Side-chain choices in a minibinder for an ArsR family regulator

A tyrosine stands on a helix of the target, an ArsR family transcriptional regulator from Halobacteria, with arginines and small polar residues around it. A 71-residue minibinder meets this site with two helices.

Target sequence: MRLSTPVDFEILNALSNGRRNTAANLSKIIDRSRSYINTRLPVLADYGLVTRIGPAENSGLYEITDKGLVATANREAYARDDVDFDELVERKVEQRRASDDGDTAGSDGSGPGTDE

Starting binder sequence: SEARKAEDFEREKEEFARFVESGNLPGMRRMGETLIKDLKEDGDDEMLRKIIALYRESLVDLEAHLKKKKQ

Structure prediction before any mutation:
């Protein structure tokens, strides 16, 4: 994926509390023009980082996805030439999915590092 | 703010230049039409004029770029 920095991460960070937002509200939060944010939101949705909610294309609500949360948490890696950001994000999304599936009780005898 | 609006415009110029370099006409149209629609809705006539000029110039540059690649 190719992101516009810093604006794409500013959008994602503003959505990271899980609340749905419009471009108009995001414009107020991150101090970017509504028109510019509206050029970015469909691109972020195409990458699977946000989801458009509802049928209206303009002024629609967006919310962040799990992939979007992972991308946001790893934004420093995006600038690194020695890191495949797409692979990193996909790996970390899979890690989140596996952790959720296995419960958080830690009763299944997790890895050796747990006892050391 | 006016400083942020000017900064956003510089970002938009950079994005149009990127569409020219990549030969991405569909992406350029999507961006240009979105900007024009929203600026009309907001009544921002000064920025609308700037964006229309930028979009027209970028379409010319993209067409020239595509011709150069085809030779």
């Amino acid at each position: 994926m190719r992101l516009s920095t810093p604006v794409d991460f500013e959008i994602l960070n503003a959505l990271s509390n899980g609340r749905r937002n419009t471009a108009a509200n995001l414009s107020k939060i991150i101090d970017r023009s509504r028109s510019y944010i509206n050029t970015r939101l469909p691109v972020l949705a195409d990458y699977g980082l946000v989801t458009r909610i509802g049928p209206a294309e303009n002024s629609g609500l967006y919310e962040i996805t799990d992939k979007g949360l992972v991308a946001t948490a790893n934004r420093e890696a995006y600038a690194r030439d020695d890191v495949d950001f797409d692979e990193l994000v996909e790996r970390k999304v899979e890690q989140r999915r596996a952790s959720d599936d296995g419960d958080t009780a830690g009763s299944d005898g997790s890895g050796p590092g747990t006892d050391e | 703010s006016e400083a942020r609006k000017a900064e956003d415009f510089e970002r938009e110029k950079e994005e149009f230049a990127r569409f020219v370099e990549s030969g991405n006409l569909p992406g350029m149209r999507r961006m240009g039409e979105t900007l024009i629609k929203d600026l009309k809705e907001d009544g921002d006539d000064e920025m609308l004029r700037k964006i229309i000029a930028l979009y027209r110039e970028s379409l010319v540059d993209l067409e020239a770029h595509l011709k150069k690649k085809k030779q």

All structures here are computed, and every effect on binding is a model's judgment of the interface, not a measurement. Each variant makes one change to the template, meaning the best binder so far.

Problem 1: Binder D8, on helix 1, forms a salt bridge with target R32, hydrogen bonds to S33 and rests against Y36. What does D8Y do? Solution: The calculation strongly disfavors it and finds no reliable placement for the binder. Tyrosine probably cannot replace a compact carboxylate that both pairs with arginine and accepts hydrogen bonds.

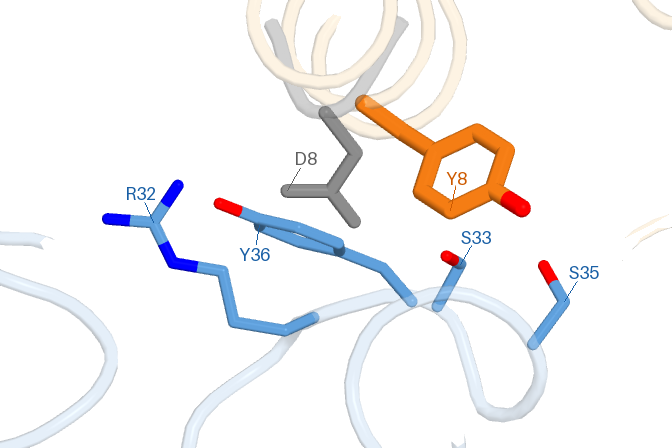
D8Y laid onto the template's pose, with the old side chain in gray, the new one in orange and target R32, S33, S35 and Y36 in blue. Throughout, dashed lines are the polar contacts of just the one model drawn; some don't hold up in repeat predictions, and the text doesn't count them.

Problem 2: Next door, binder E7 also forms a salt bridge with target R32. How does E7S fare? Solution: It scores about level with the template and is not adopted. Serine only grazes R32, so this bridge seems dispensable, perhaps because binder D8 already pairs with the same arginine.

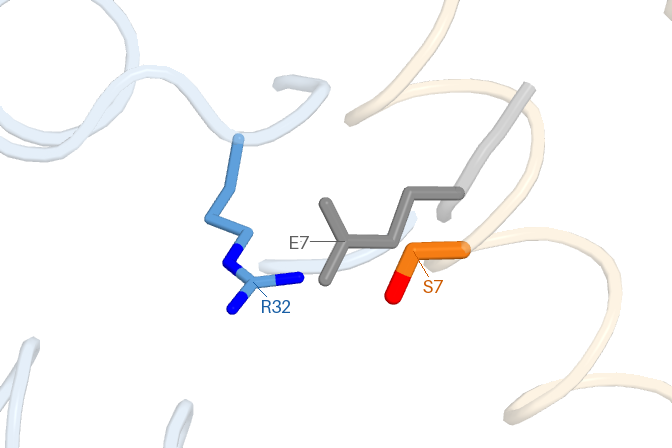
E7S beside target R32.

Problem 3: Binder S1, in the loop at the chain's start, has a backbone hydrogen bond to target D31. What follows from S1F? Solution: The variant scores below the template, and its position on the target is uncertain. Phenylalanine has the same backbone atoms, so the original contact does not readily explain the drop.

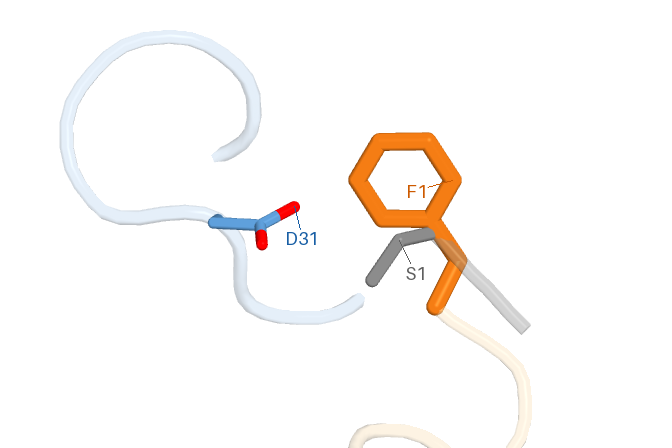
S1F near target D31.

Problem 4: On helix 2, binder D42 makes a salt bridge with target R34. What is the effect of D42R? Solution: The change is predicted to destabilize the complex greatly, and no dependable pose emerges. Reversing the charge likely turns attraction to R34 into repulsion.

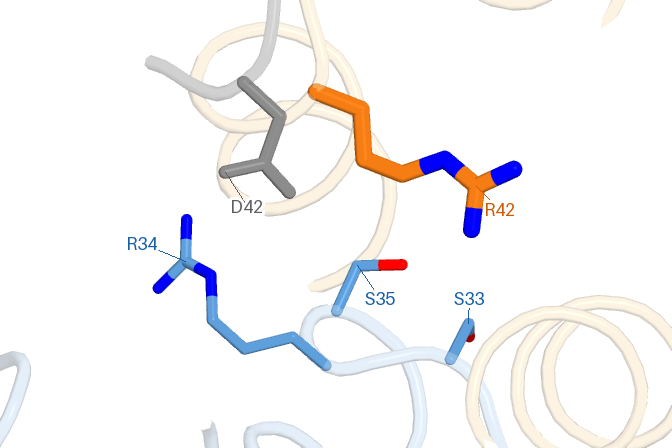
D42R laid onto the template's pose, with target S33, R34 and S35.

Problem 5: Binder R18, on helix 1, lies against target R2, with their positive charges close together. How does R18F compare? Solution: It is strongly favored by the calculation and becomes the template. F18 still packs against R2, and binder R4 gains a hydrogen bond to the backbone of target I30. The ring probably helps by removing repulsion while offering the target's arginine a flat surface to rest on.

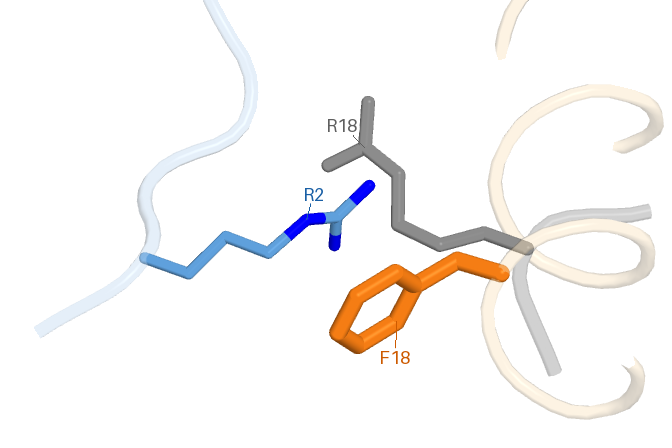
R18F beside target R2.

Problem 6: The template now carries F18. Its I36, on helix 2, has no lasting contact with the target. What happens with I36V? Solution: This variant scores below the template. Valine makes no steady contact either, so the interface offers no explanation. Losing a carbon may loosen the binder's own packing.

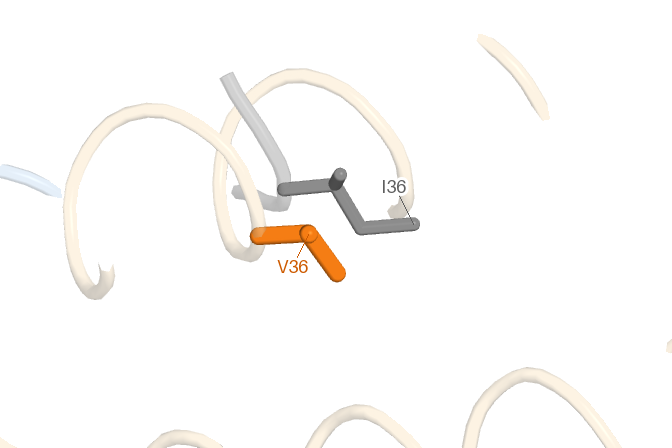
I36V, with no target residue near enough to draw.

Problem 7: In this template, binder D8 pairs with target R32, hydrogen bonds to the S33 backbone and touches Y36. Where does D8Q land? Solution: Far below the template, with no trustworthy bound arrangement. Glutamine can still hydrogen bond, but it is neutral and longer, which suggests that polarity alone is not enough here.

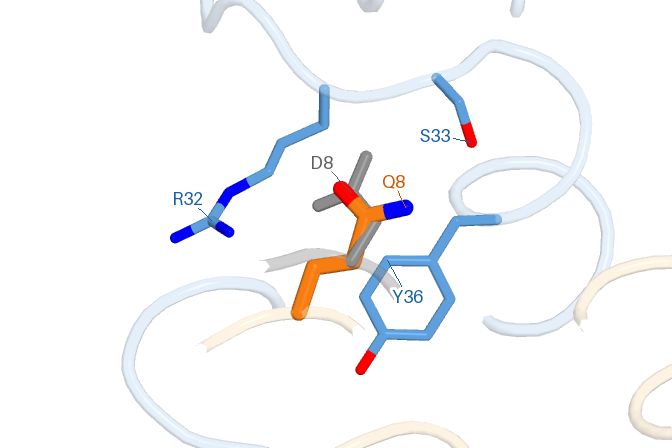
D8Q with target R32, S33 and Y36.

Problem 8: Binder D38, on helix 2, holds target R34 through a salt bridge and a backbone hydrogen bond. It also packs against target R34 and S35 and hydrogen bonds to N38 and N58. What does D38E do? Solution: The calculation heavily disfavors it and cannot settle the binder's position. The charge is unchanged, so the extra methylene probably pushes the carboxylate out of a closely fitted network.

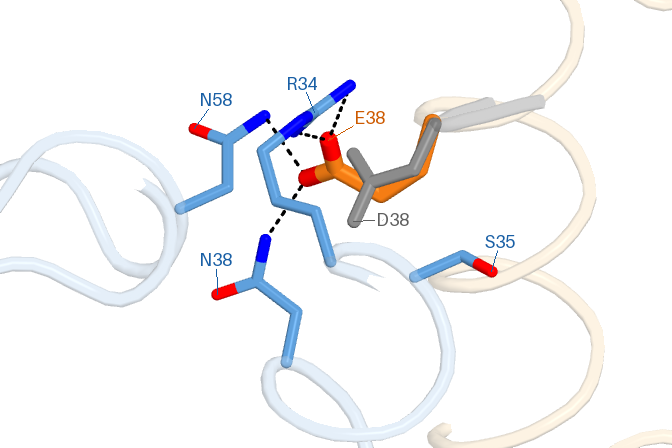
D38E among target R34, S35, N38 and N58.

Problem 9: Binder D8 touches the ring of target Y36 while bonding to R32 and S33. How does D8W, which brings a ring of its own, perform? Solution: A large destabilization is predicted, and the pose is unreliable. Whatever ring contact tryptophan might offer apparently cannot make up for aspartate's charge and fit.

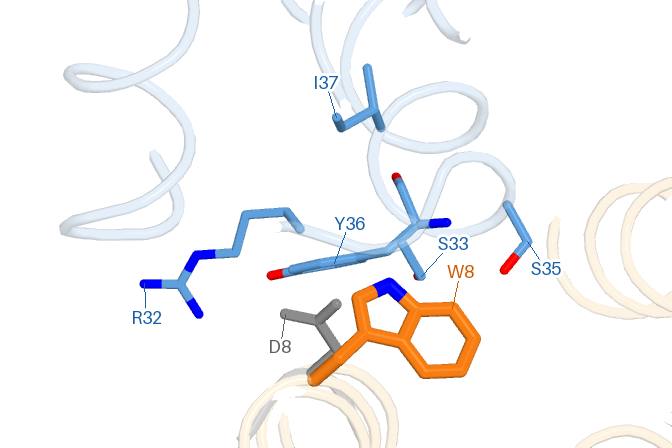
D8W laid onto the template's pose, with target R32, S33, S35, Y36 and I37.

Problem 10: Binder R11, on helix 1, leans on target Y36. What comes of R11W? Solution: The variant scores far below the template, and the model cannot place it with confidence. A flexible, charged arginine may lie along the tyrosine in a way that a rigid indole cannot copy.

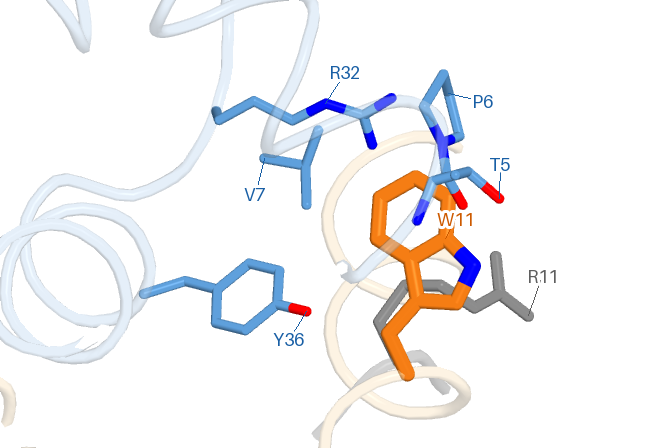
R11W with target T5, P6, V7, R32 and Y36.

Problem 11: Binder D38 contacts target R34, S35, N38 and N58. What happens when D38N turns its acid into an amide? Solution: The change is strongly disfavored by the calculation, with no clear binding pose. Asparagine keeps the size but cannot form the salt bridge to R34. Together with D38E, this suggests that the position needs both the charge and the short reach.

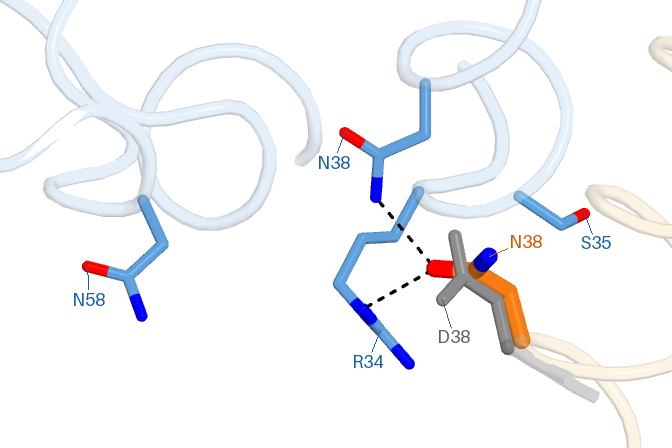
D38N among target R34, S35, N38 and N58.

Problem 12: Binder L35, on helix 2, sits against target S35 and T39. How does L35H fare? Solution: The calculation has no real preference, and the template keeps leucine. Histidine retains both contacts, adds a hydrogen bond to target S35 and reaches Y36. Meanwhile, binder E7 loses its bridge to target R32, and binder R11 leaves target Y36. The gains and losses may cancel.

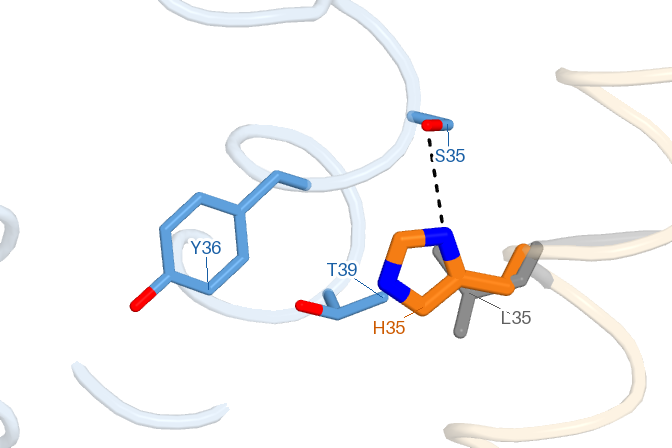
L35H facing target S35, Y36 and T39.

Problem 13: In the template, binder E15 on helix 1 forms salt bridges with target R2 and R40. What is the effect of E15A? Solution: It is predicted to destabilize the complex severely, leaving the binder's placement in doubt. A methyl group can pair with neither arginine, which is the likely cost.

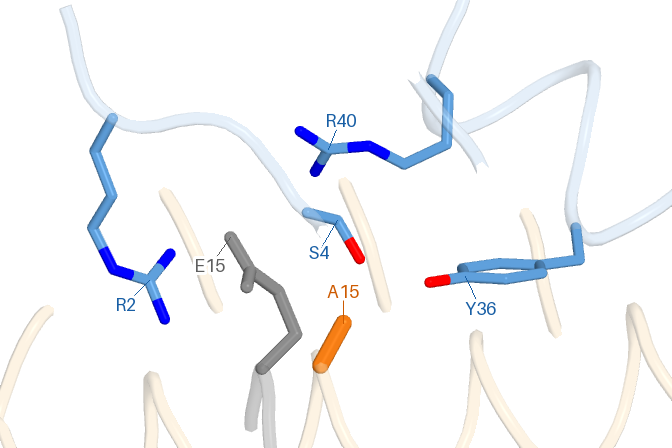
E15A laid onto the template's pose, with target R2, S4, Y36 and R40.

Problem 14: Binder D8 engages target R32, S33 and Y36. What does D8V, with its small branched side chain, do there? Solution: It scores far below the template and yields no convincing pose. Since valine fares poorly alongside tyrosine, glutamine and tryptophan, excess size is unlikely to be the whole explanation. All four lack the carboxylate.

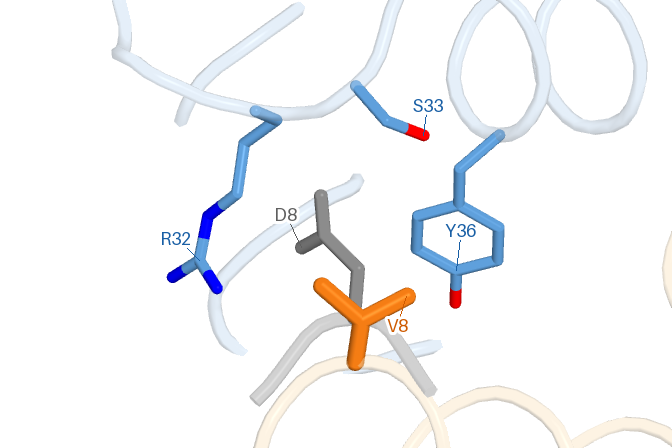
D8V with target R32, S33 and Y36.

Problem 15: Binder E15 bridges target R2 and R40. How does E15D, shorter by one methylene, compare? Solution: The change is predicted to stabilize the complex and is carried forward. D15 keeps both salt bridges, and it now hydrogen bonds to target Y36 and packs against it, although binder R4 loses its bond to the backbone of target I30. The shorter acid seems better placed to serve three partners at once.

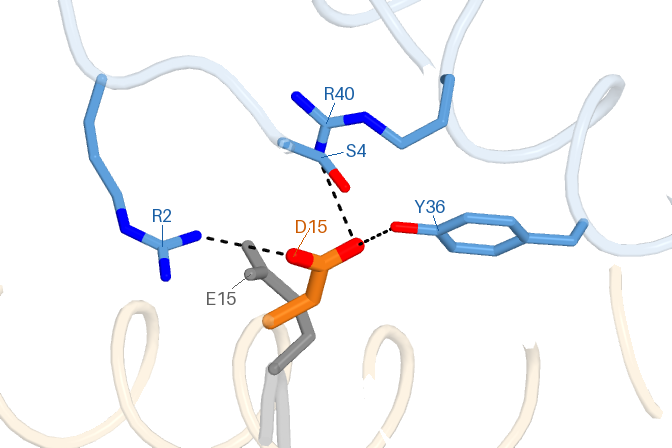
E15D with target R2, S4, Y36 and R40.

Problem 16: The template now has D15 and F18. Its K13, on helix 1, makes no persistent contact with the target. What follows from K13Q? Solution: The calculation disfavors it by a wide margin. Q13 has no steady target contact either, but other contacts shift. Binder R4 gains a salt bridge to target E10 and stops packing against D31, binder R11 hydrogen bonds to the backbone of target T5, and binder M31 meets target Y36. These shifts do not explain the result. The lysine may matter to the binder's own structure.

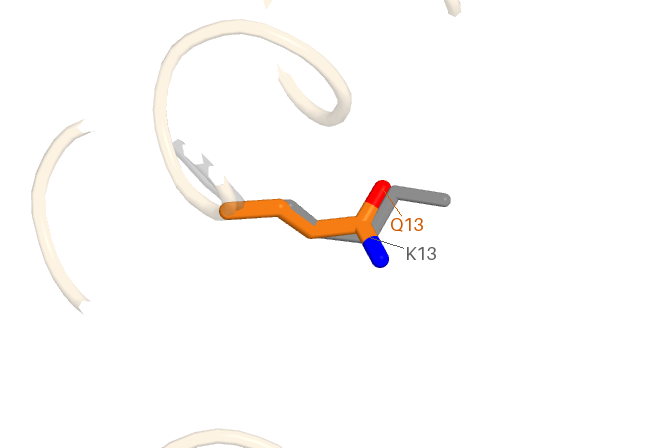
K13Q, with no target residue within drawing range.

Problem 17: Binder R11 rests on target Y36. What does R11H do? Solution: The variant scores far below the template. Histidine touches target V7 as well as Y36, while binder R4 no longer packs against target R32. As with tryptophan, a ring seems a poor substitute for arginine's flexible reach or positive charge, even when it touches more of the target.

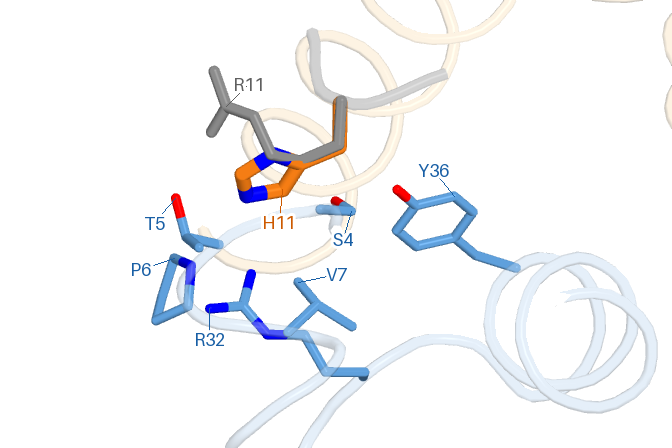
R11H with target S4, T5, P6, V7, R32 and Y36.

The best design overall carries R18F and E15D. It scores far above the starting binder, and its interface is predicted with confidence.

Final binder sequence: SEARKAEDFEREKEDFAFFVESGNLPGMRRMGETLIKDLKEDGDDEMLRKIIALYRESLVDLEAHLKKKKQ

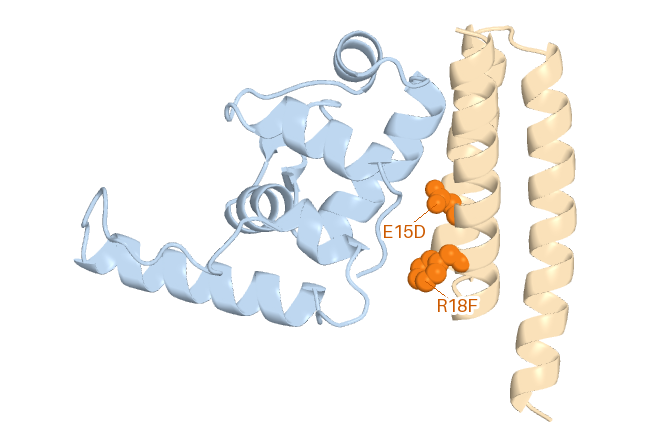
The final complex, with the target in pale blue, the binder in pale orange and the side chains that differ from the start as orange spheres.

The predictions favor a binder that meets this target's arginines with well-placed acids and surrounds its Y36. On helix 1, they favor aspartate at position 8, facing target R32 and S33, and aspartate at 15, joining target R2, R40 and Y36. Arginine at 11 is preferred to either ring tried against target Y36, whereas at 18, beside target R2, phenylalanine is much preferred to arginine.

On helix 2, the predictions favor aspartate at binder positions 38 and 42, both paired with target R34. Position 35 accepts leucine or histidine against target S35 and T39. Binder R4, E12, R30, M31, T34, L39 and E41 complete the modelled interface, but no variant tests them, and E7 can become serine with little predicted effect.

The calculations argue against placing positive charge beside target R2 or R34, removing the acids at binder positions 8, 15 and 38, or lengthening the one at 38. They also favor keeping binder S1, K13 and I36, a reminder that a residue with little or no target contact is not necessarily free to change.